# Side-chain preferences of a minibinder against a DUF2513 domain-containing protein

The starting design was a 64-residue minibinder whose two helices lay against a loop-rich surface of a DUF2513 domain-containing protein from Rhodobacterales. All structures and binding effects described here were computed, not measured.

Target sequence: MKRDDELIRSLLFEFEAAEDWLLVEPSFLGASRADRTRIGHINLLCDAGFMTQVGNGTFRLTNSGYDYLEAVRSDTVWNKTKEGASKLGGATLGMMFDLAKAYIKQEAAEKLGINL

Starting binder sequence: VEELIKEVIEKHRKLEEKVYKTKKKDIKKGKSDEEKLEIVKASDKVQNKITEIAEKEIEEILNA

Predicted starting complex, target first:
Amino acid sequence: MKRDDELIRSLLFEFEAAEDWLLVEPSFLGASRADRTRIGHINLLCDAGFMTQVGNGTFRLTNSGYDYLEAVRSDTVWNKTKEGASKLGGATLGMMFDLAKAYIKQEAAEKLGINL
Amino acid sequence: VEELIKEVIEKHRKLEEKVYKTKKKDIKKGKSDEEKLEIVKASDKVQNKITEIAEKEIEEILNA
């Protein structure tokens, strides 16, 4: 399964919008390809430390997961992050976060007229 | 044999769907993070038992 970074970003938005901090995301035998892909990306988010599993098919976002979501919330930052990762020949989720943080710092300096 | 195994798997999947639906509903009733985690723990015990039963049923079919 190839990592889909757009899906990861969209999952984080969906999970932020959820009514409860405990996210019940079951996986069943004979699940569709779409369901398997979704659960696979939740597992990648757990591996990166952006989510953690707290029970059977039950997860939560970590502080790092919220911070990554904030970092890539801006389409401008996100597009720069994807471009930067492509120039490096790909990136881990940790490297995606580092790139996004650098671009946020640059954007904030420009908008606020300050040096960070 | 395949038909019997498919029947057990489908029954188990329907029970798991019920467990997860109840889990979602019950989590909302928790008044604290600790209560919500105890609800998760209780739900997981039920689910683990349902899965154990289904695994035993499949094993019996395969050994018959």

Along binder helix 1, Arg13, Glu16, Glu17 and Tyr20 gathered around target Phe28, while Lys23, Lys24 and Ile27 met target Val24 or Leu22. On helix 2, Asp33, Lys36 and Leu37 rested against target Trp21, and Asp44, Gln47 and Asn48 hydrogen-bonded to target Asn56.

Each variant was compared with the parent sequence, the best design at that point. Residues belong to the binder unless assigned to the target.

## 1. E17M+K23W

Glu17 lay against target Phe28, while Lys23 touched target Val24 and hydrogen-bonded to the target's Thr58 and Asn56 backbone. Predicted binding was greatly diminished by E17M+K23W. No reliable pose emerged; tryptophan may have been too bulky for lysine's polar site, although the two mutations were not separated.

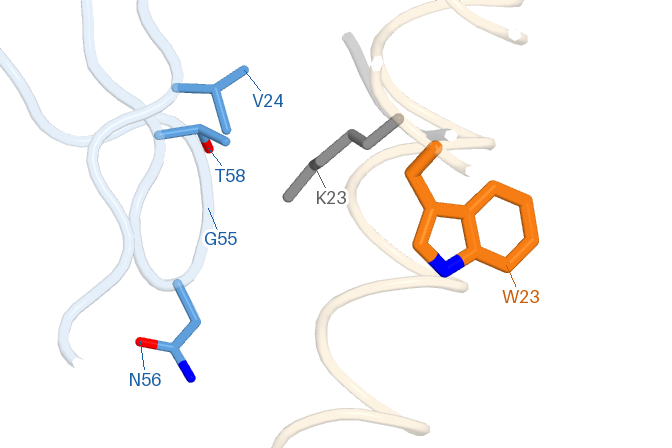
K23W beside target Val24, Asn56 and Thr58, with the old side chain gray, the new one orange and target residues blue. In every panel, a dashed line is a polar contact in that particular model; the text follows the consensus of the predictions, so the two can differ.

## 2. R13T+I27W

Two helix 1 residues were replaced: Arg13, which touched target Phe28, and Ile27, which touched target Leu22. The variant was predicted to bind far worse. Its position on the target was uncertain, so lost reach at one site and crowding at the other remained conjectures.

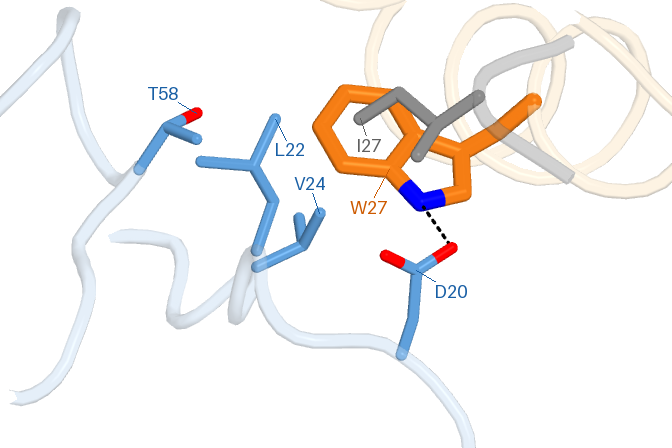
I27W with target Asp20, Leu22, Val24 and Thr58.

## 3. E17I+K36M

Hydrophobic residues replaced Glu17, beside target Phe28, and Lys36, which touched target Trp21 and formed a salt bridge with target Asp20. Relative to the parent sequence, the variant showed a large loss of predicted affinity. No dependable complex was obtained, but methionine cannot form that salt bridge, which may have contributed.

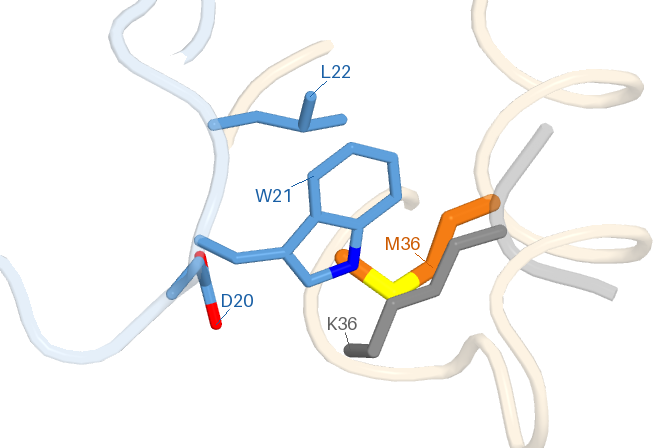
K36M with target Asp20, Trp21 and Leu22.

## 4. E16M+K23Q

This pair altered Glu16, a neighbour of target Phe28, and Lys23, the hydrogen-bond partner of target Asn56 and Thr58. Modelled binding was diminished. The binder could not be placed reliably; glutamine can donate hydrogen bonds, but perhaps lacked the reach or charge of lysine.

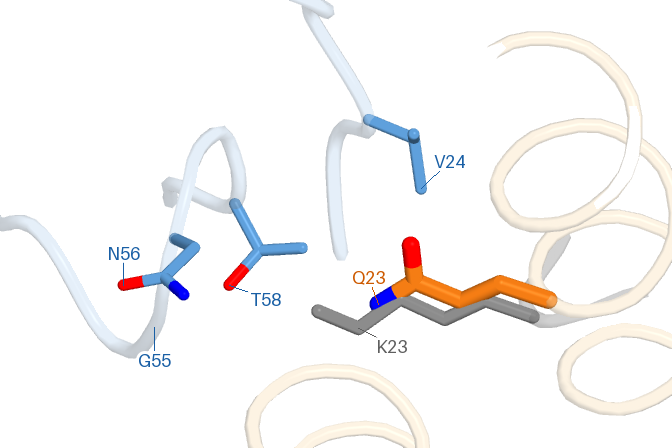
K23Q with target Val24, Asn56 and Thr58.

## 5. E16Q+Q47D

Before mutation, Glu16 contacted target Phe28, and Gln47 on helix 2 both touched and hydrogen-bonded to target Asn56. The E16Q+Q47D variant was predicted to bind better and became the parent sequence.

Gln16 stayed against target Phe28 and also reached target Leu29, hydrogen-bonding to its backbone. Asp47 retained a hydrogen bond to target Asn56, while Tyr20 gained one to that residue's backbone and left target Gly57. Unlike a carboxylate, glutamine's amide can donate hydrogen bonds, which plausibly suited an exposed loop, but the gain belonged to the pair.

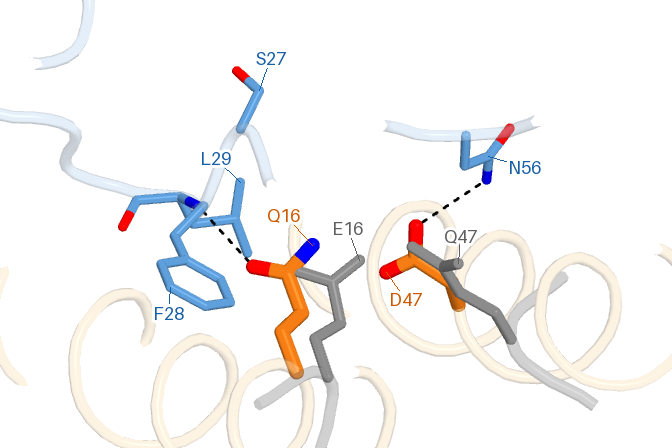
E16Q+Q47D with target Phe28, Leu29 and Asn56.

## 6. E7Q+E17M

On helix 1, Glu7 had no lasting target contact, whereas Glu17 touched target Phe28. Compared with the new parent sequence, E7Q+E17M showed a large drop in computed affinity. Gln7 stayed clear of the target and Met17 kept the existing contact. Tyr20, however, lost its packing and hydrogen bond at target Asn56 and met target Glu25, a shift that may have been costly.

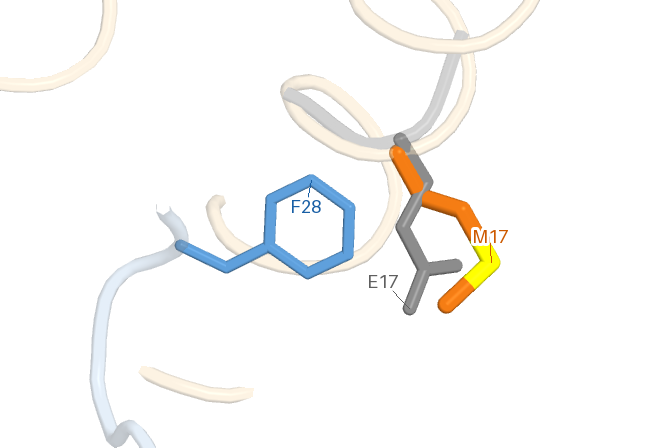
E17M with target Phe28.

## 7. H12Y+E17M

His12 only grazed target Leu29, next to the target Phe28 contacted by Glu17. Predicted binding was reduced by H12Y+E17M. Tyr12 remained marginal, and Met17 kept the same partner. Although Arg13 reached target Leu29, Tyr20 again exchanged target Asn56 for Glu25, suggesting that its former position was preferable.

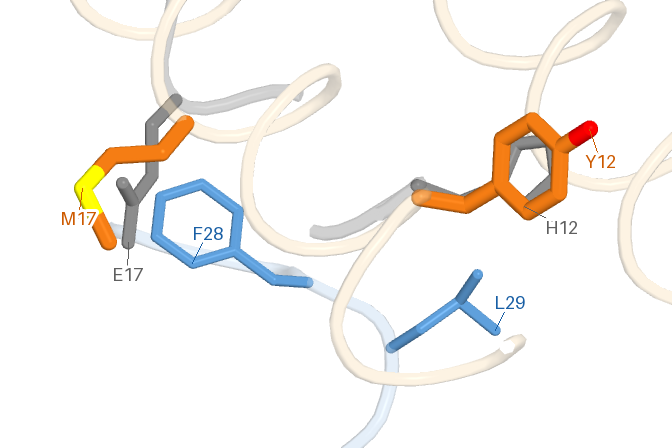
H12Y+E17M with target Phe28 and Leu29.

## 8. L15K+E17M

The mutation of Glu17, at target Phe28, was next combined with one at Leu15, outside the interface. This variant was expected to bind worse. Met17 preserved the contact, Lys15 made none, and Asp44 separated from target Gly55. These small changes did not clearly explain the loss.

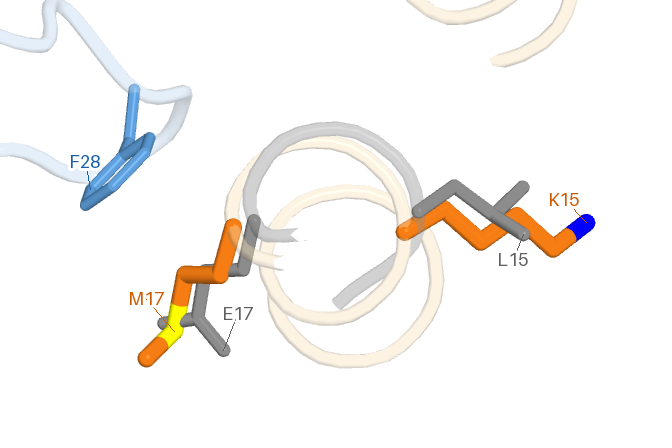
L15K+E17M with target Phe28.

## 9. E17M+K36E

Alongside the change at Glu17, beside target Phe28, this variant reversed the charge of Lys36, which touched target Leu22 and paired with target Asp20. Computed affinity fell far below that of the parent sequence.

Met17 still met target Phe28. Glu36 touched and hydrogen-bonded to target Trp21, but brought a negative charge close to target Asp20. Repulsion probably contributed, as may the loss of Tyr20's hydrogen bond to target Asn56.

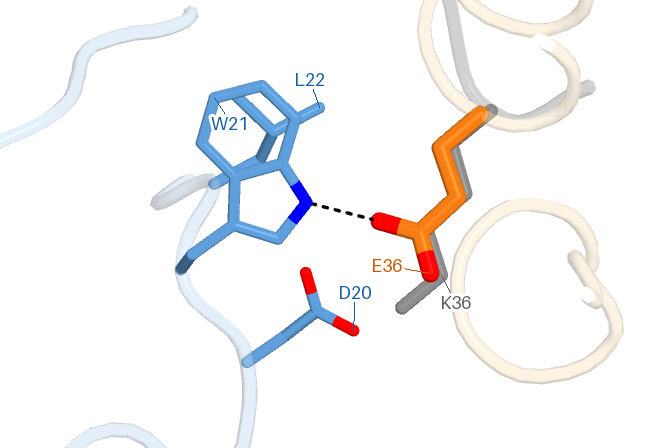
K36E with target Asp20, Trp21 and Leu22.

## 10. Y20V+K24I

Tyr20 spanned target Val24, Pro26, Phe28 and Asn56, and Lys24 leaned on target Val24. Predicted binding was essentially unaffected by Y20V+K24I, which was not retained. Val20 reached only target Pro26 and Phe28, but Ile24 and Lys23 contacted target Val24, and Val40 met target Thr58. This packing may have offset the missing ring and its hydrogen bond.

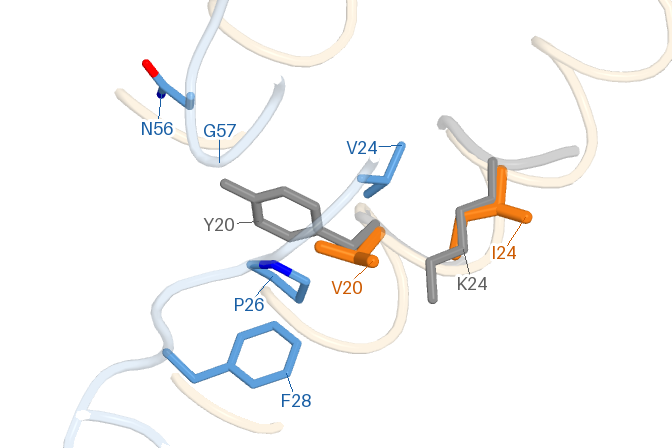
Y20V+K24I with target Val24, Pro26, Phe28 and Asn56.

## 11. D33P+K36Q

Early in helix 2, Asp33 hydrogen-bonded to target Trp21, and Lys36 formed the salt bridge with target Asp20. The D33P+K36Q variant was modelled to bind about as well, leaving the parent sequence in place. Pro33 rested on target Trp21, to which Gln36 now hydrogen-bonded. The salt bridge thus appeared dispensable in this combination, perhaps because glutamine offered a polar contact without repulsion.

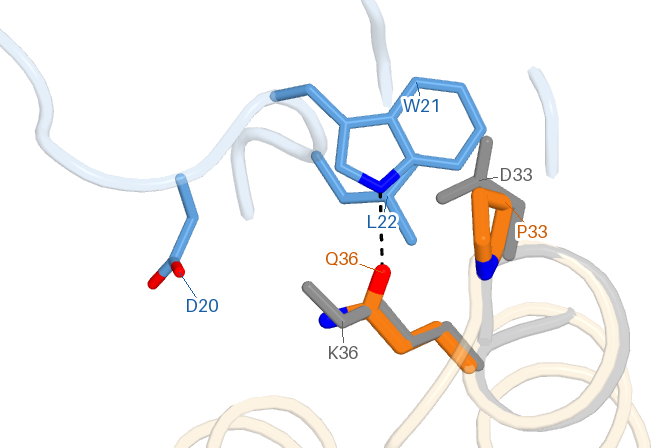
D33P+K36Q with target Asp20, Trp21 and Leu22.

## 12. I27Y+V40I

Larger residues replaced Ile27, against target Leu22, and Val40, which brushed target Leu22, Val54, Gly55 and Thr58. The variant lost predicted affinity relative to the parent sequence.

Tyr27 contacted target Asp20, Trp21 and Leu23, bonding to the tryptophan's backbone, and Ile40 met target Trp21 and Thr58. Meanwhile, Tyr20 moved its hydrogen bond from target Asn56 to Val24, and Lys24 lost its packing. The added bulk may have made new contacts by displacing better ones.

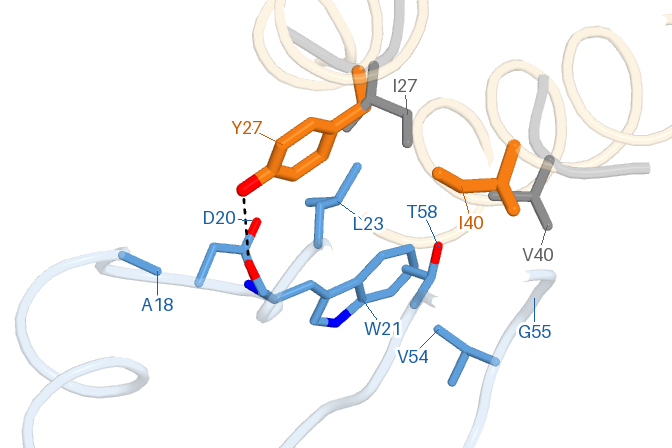
I27Y+V40I with target Asp20, Trp21, Leu23 and Thr58.

## 13. Q16E+L37E

Glutamate replaced both Gln16, which engaged target Phe28 and Leu29, and Leu37, which lay on target Trp21. Computed binding was weakened. Glu37 stayed on the tryptophan, but Glu16 merely skimmed target Pro26, and both Glu17 and Tyr20 lost target Phe28. This was consistent with the neutral amide helping to hold that loop, although L37E could also have contributed.

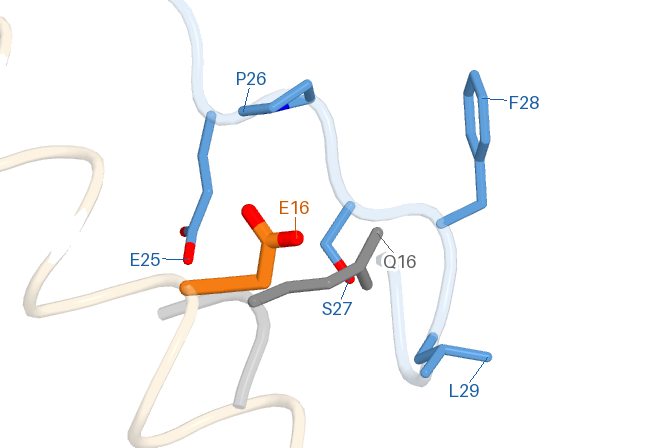
Q16E with target Pro26, Phe28 and Leu29.

## 14. E17M+T51L

Glu17 touched target Phe28, while Thr51 on helix 2 had no persistent target partner. The E17M+T51L variant was predicted to bind better and became the parent sequence. Met17 lay against target Phe28, and both Leu51 and Arg13 now contacted target Leu29. Covering this hydrophobic side chain was a plausible source of the pair's advantage, since earlier combinations containing Met17 had all fared worse.

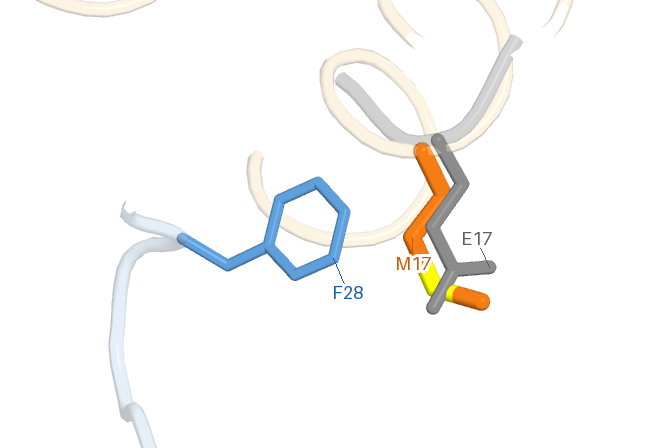
E17M with target Phe28.

## 15. V1S+I39V

Neither Val1, at the amino terminus, nor Ile39, on helix 2, contacted the target consistently. Predicted binding was enhanced by V1S+I39V, and both mutations were carried forward. Ser1 and Val39 also lay outside the interface. Leu37 gained a contact with target Leu22, but how the mutations helped was unclear.

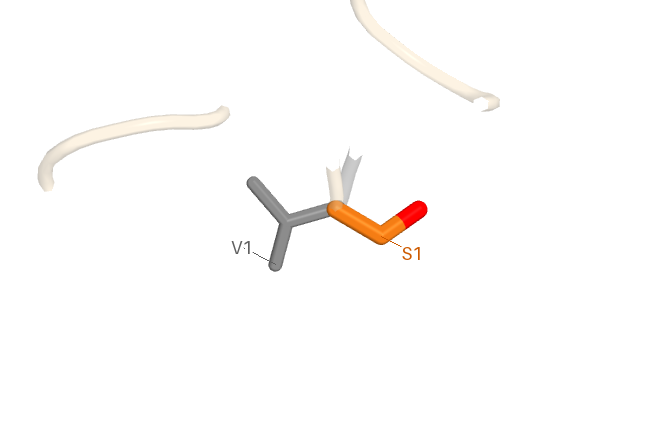
V1S, with no target residue near enough to be drawn.

## 16. M17E+S43A

Met17, against target Phe28, reverted to glutamate, and Ser43, which lacked a stable target contact, became alanine. The variant was expected to bind about the same and was not adopted. Glu17 still touched target Phe28, Ala43 made no contact, and Arg13 traded target Leu29 for a backbone hydrogen bond to target Gly30. Glutamate's methylene groups may have supplied enough packing without methionine.

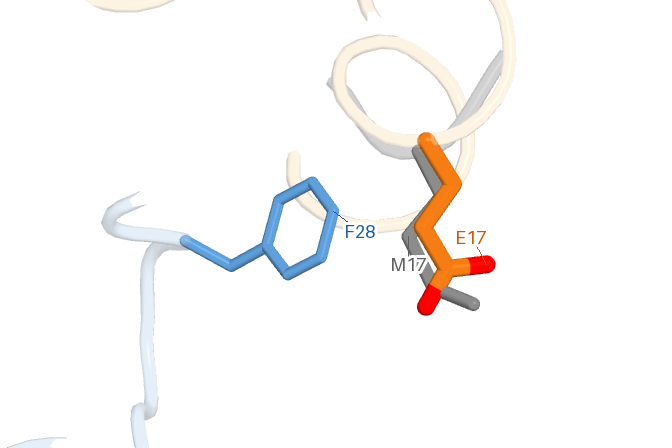
M17E with target Phe28.

## 17. R13G+M17E

The same reversion beside target Phe28 accompanied removal of the Arg13 side chain, which covered target Phe28 and Leu29. Predicted affinity was about level with that of the parent sequence, which was kept. Gly13 scarcely reached either residue. Glu17 held target Phe28, while Tyr20 left it and bonded to the backbone of target Ser27. Neither arginine nor methionine seemed essential in this background.

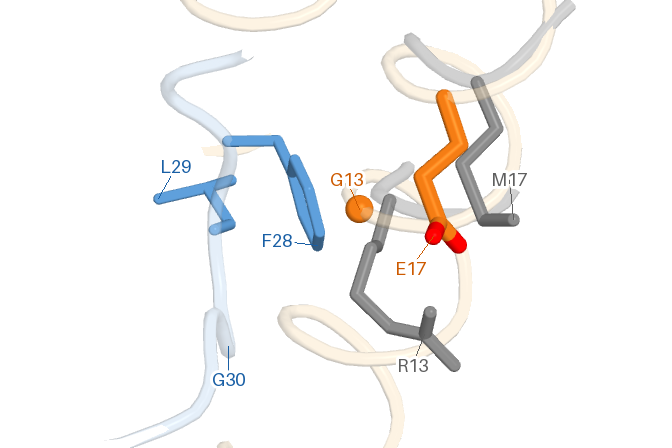
R13G+M17E with target Phe28, Leu29 and Gly30.

## 18. Y20E+K23R

Tyr20 and Lys23 both hydrogen-bonded to the backbone of target Asn56, and Lys23 also bonded to target Thr58. Modelled binding was sharply diminished by Y20E+K23R.

Glu20 touched only target Pro26 and Phe28, and Arg23 only target Val24. Neither kept the hydrogen bonds, and Asp47 also lost its bond to target Asn56. Disruption of this network, together with a charge placed against nonpolar rings, probably accounted for the loss.

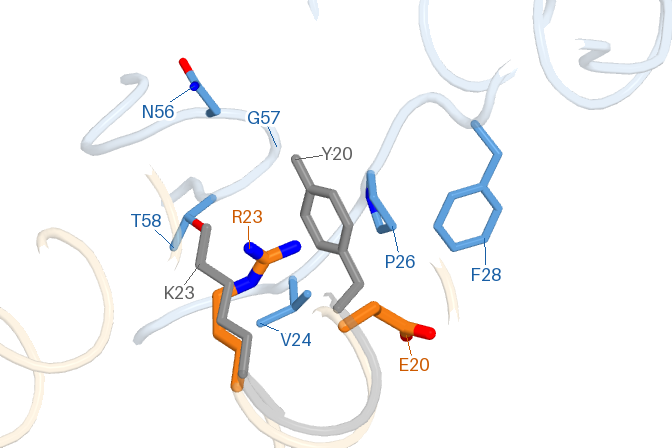
Y20E+K23R with target Val24, Pro26, Phe28, Asn56 and Thr58.

## The final design and the target's preferences

The best design was variant 15, carrying V1S+E16Q+E17M+I39V+Q47D+T51L. It was predicted to bind far better than the starting design, with a well-defined interface.

Final binder sequence: SEELIKEVIEKHRKLQMKVYKTKKKDIKKGKSDEEKLEVVKASDKVDNKILEIAEKEIEEILNA

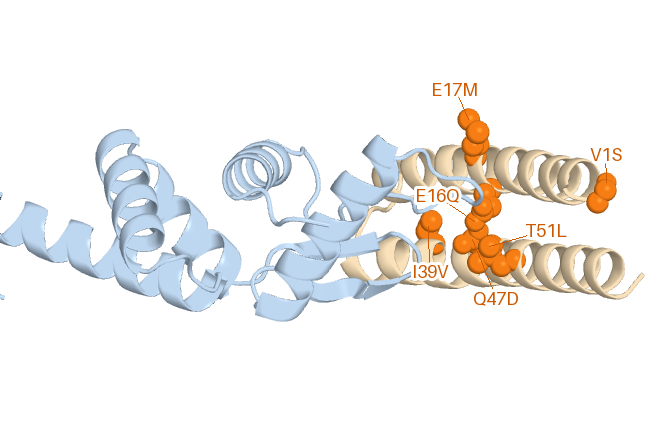
The final complex, with the target pale blue, the binder pale orange and side chains that differ from the start as orange spheres.

The predictions favored a binder engaging three regions, although paired mutations left individual contributions inferred. At target Phe28 and Leu29, they favored a neutral amide at position 16 and a hydrophobic residue such as leucine at 51. With these present, positions 13 and 17 tolerated the substitutions tried.

Around target Asn56 and Thr58, they favored hydrogen bonding from Tyr20, Lys23, Asp44, Asp47 and Asn48. Every variant replacing Lys23 fared worse. Position 20 accepted nonpolar valine alongside Ile24, whereas glutamate alongside Arg23 was strongly disfavored.

Along target Glu19 to Leu22, the favored arrangement combined aliphatic Ile27 and Leu37 with salt bridges from Lys28 and Lys36, though Gln36 with Pro33 served comparably. The predictions argued against combinations placing large aromatics at 27, methionine at 36, or glutamate at 16, 20, 36 or 37, and generally against gaining peripheral contacts at the expense of those around target Asn56.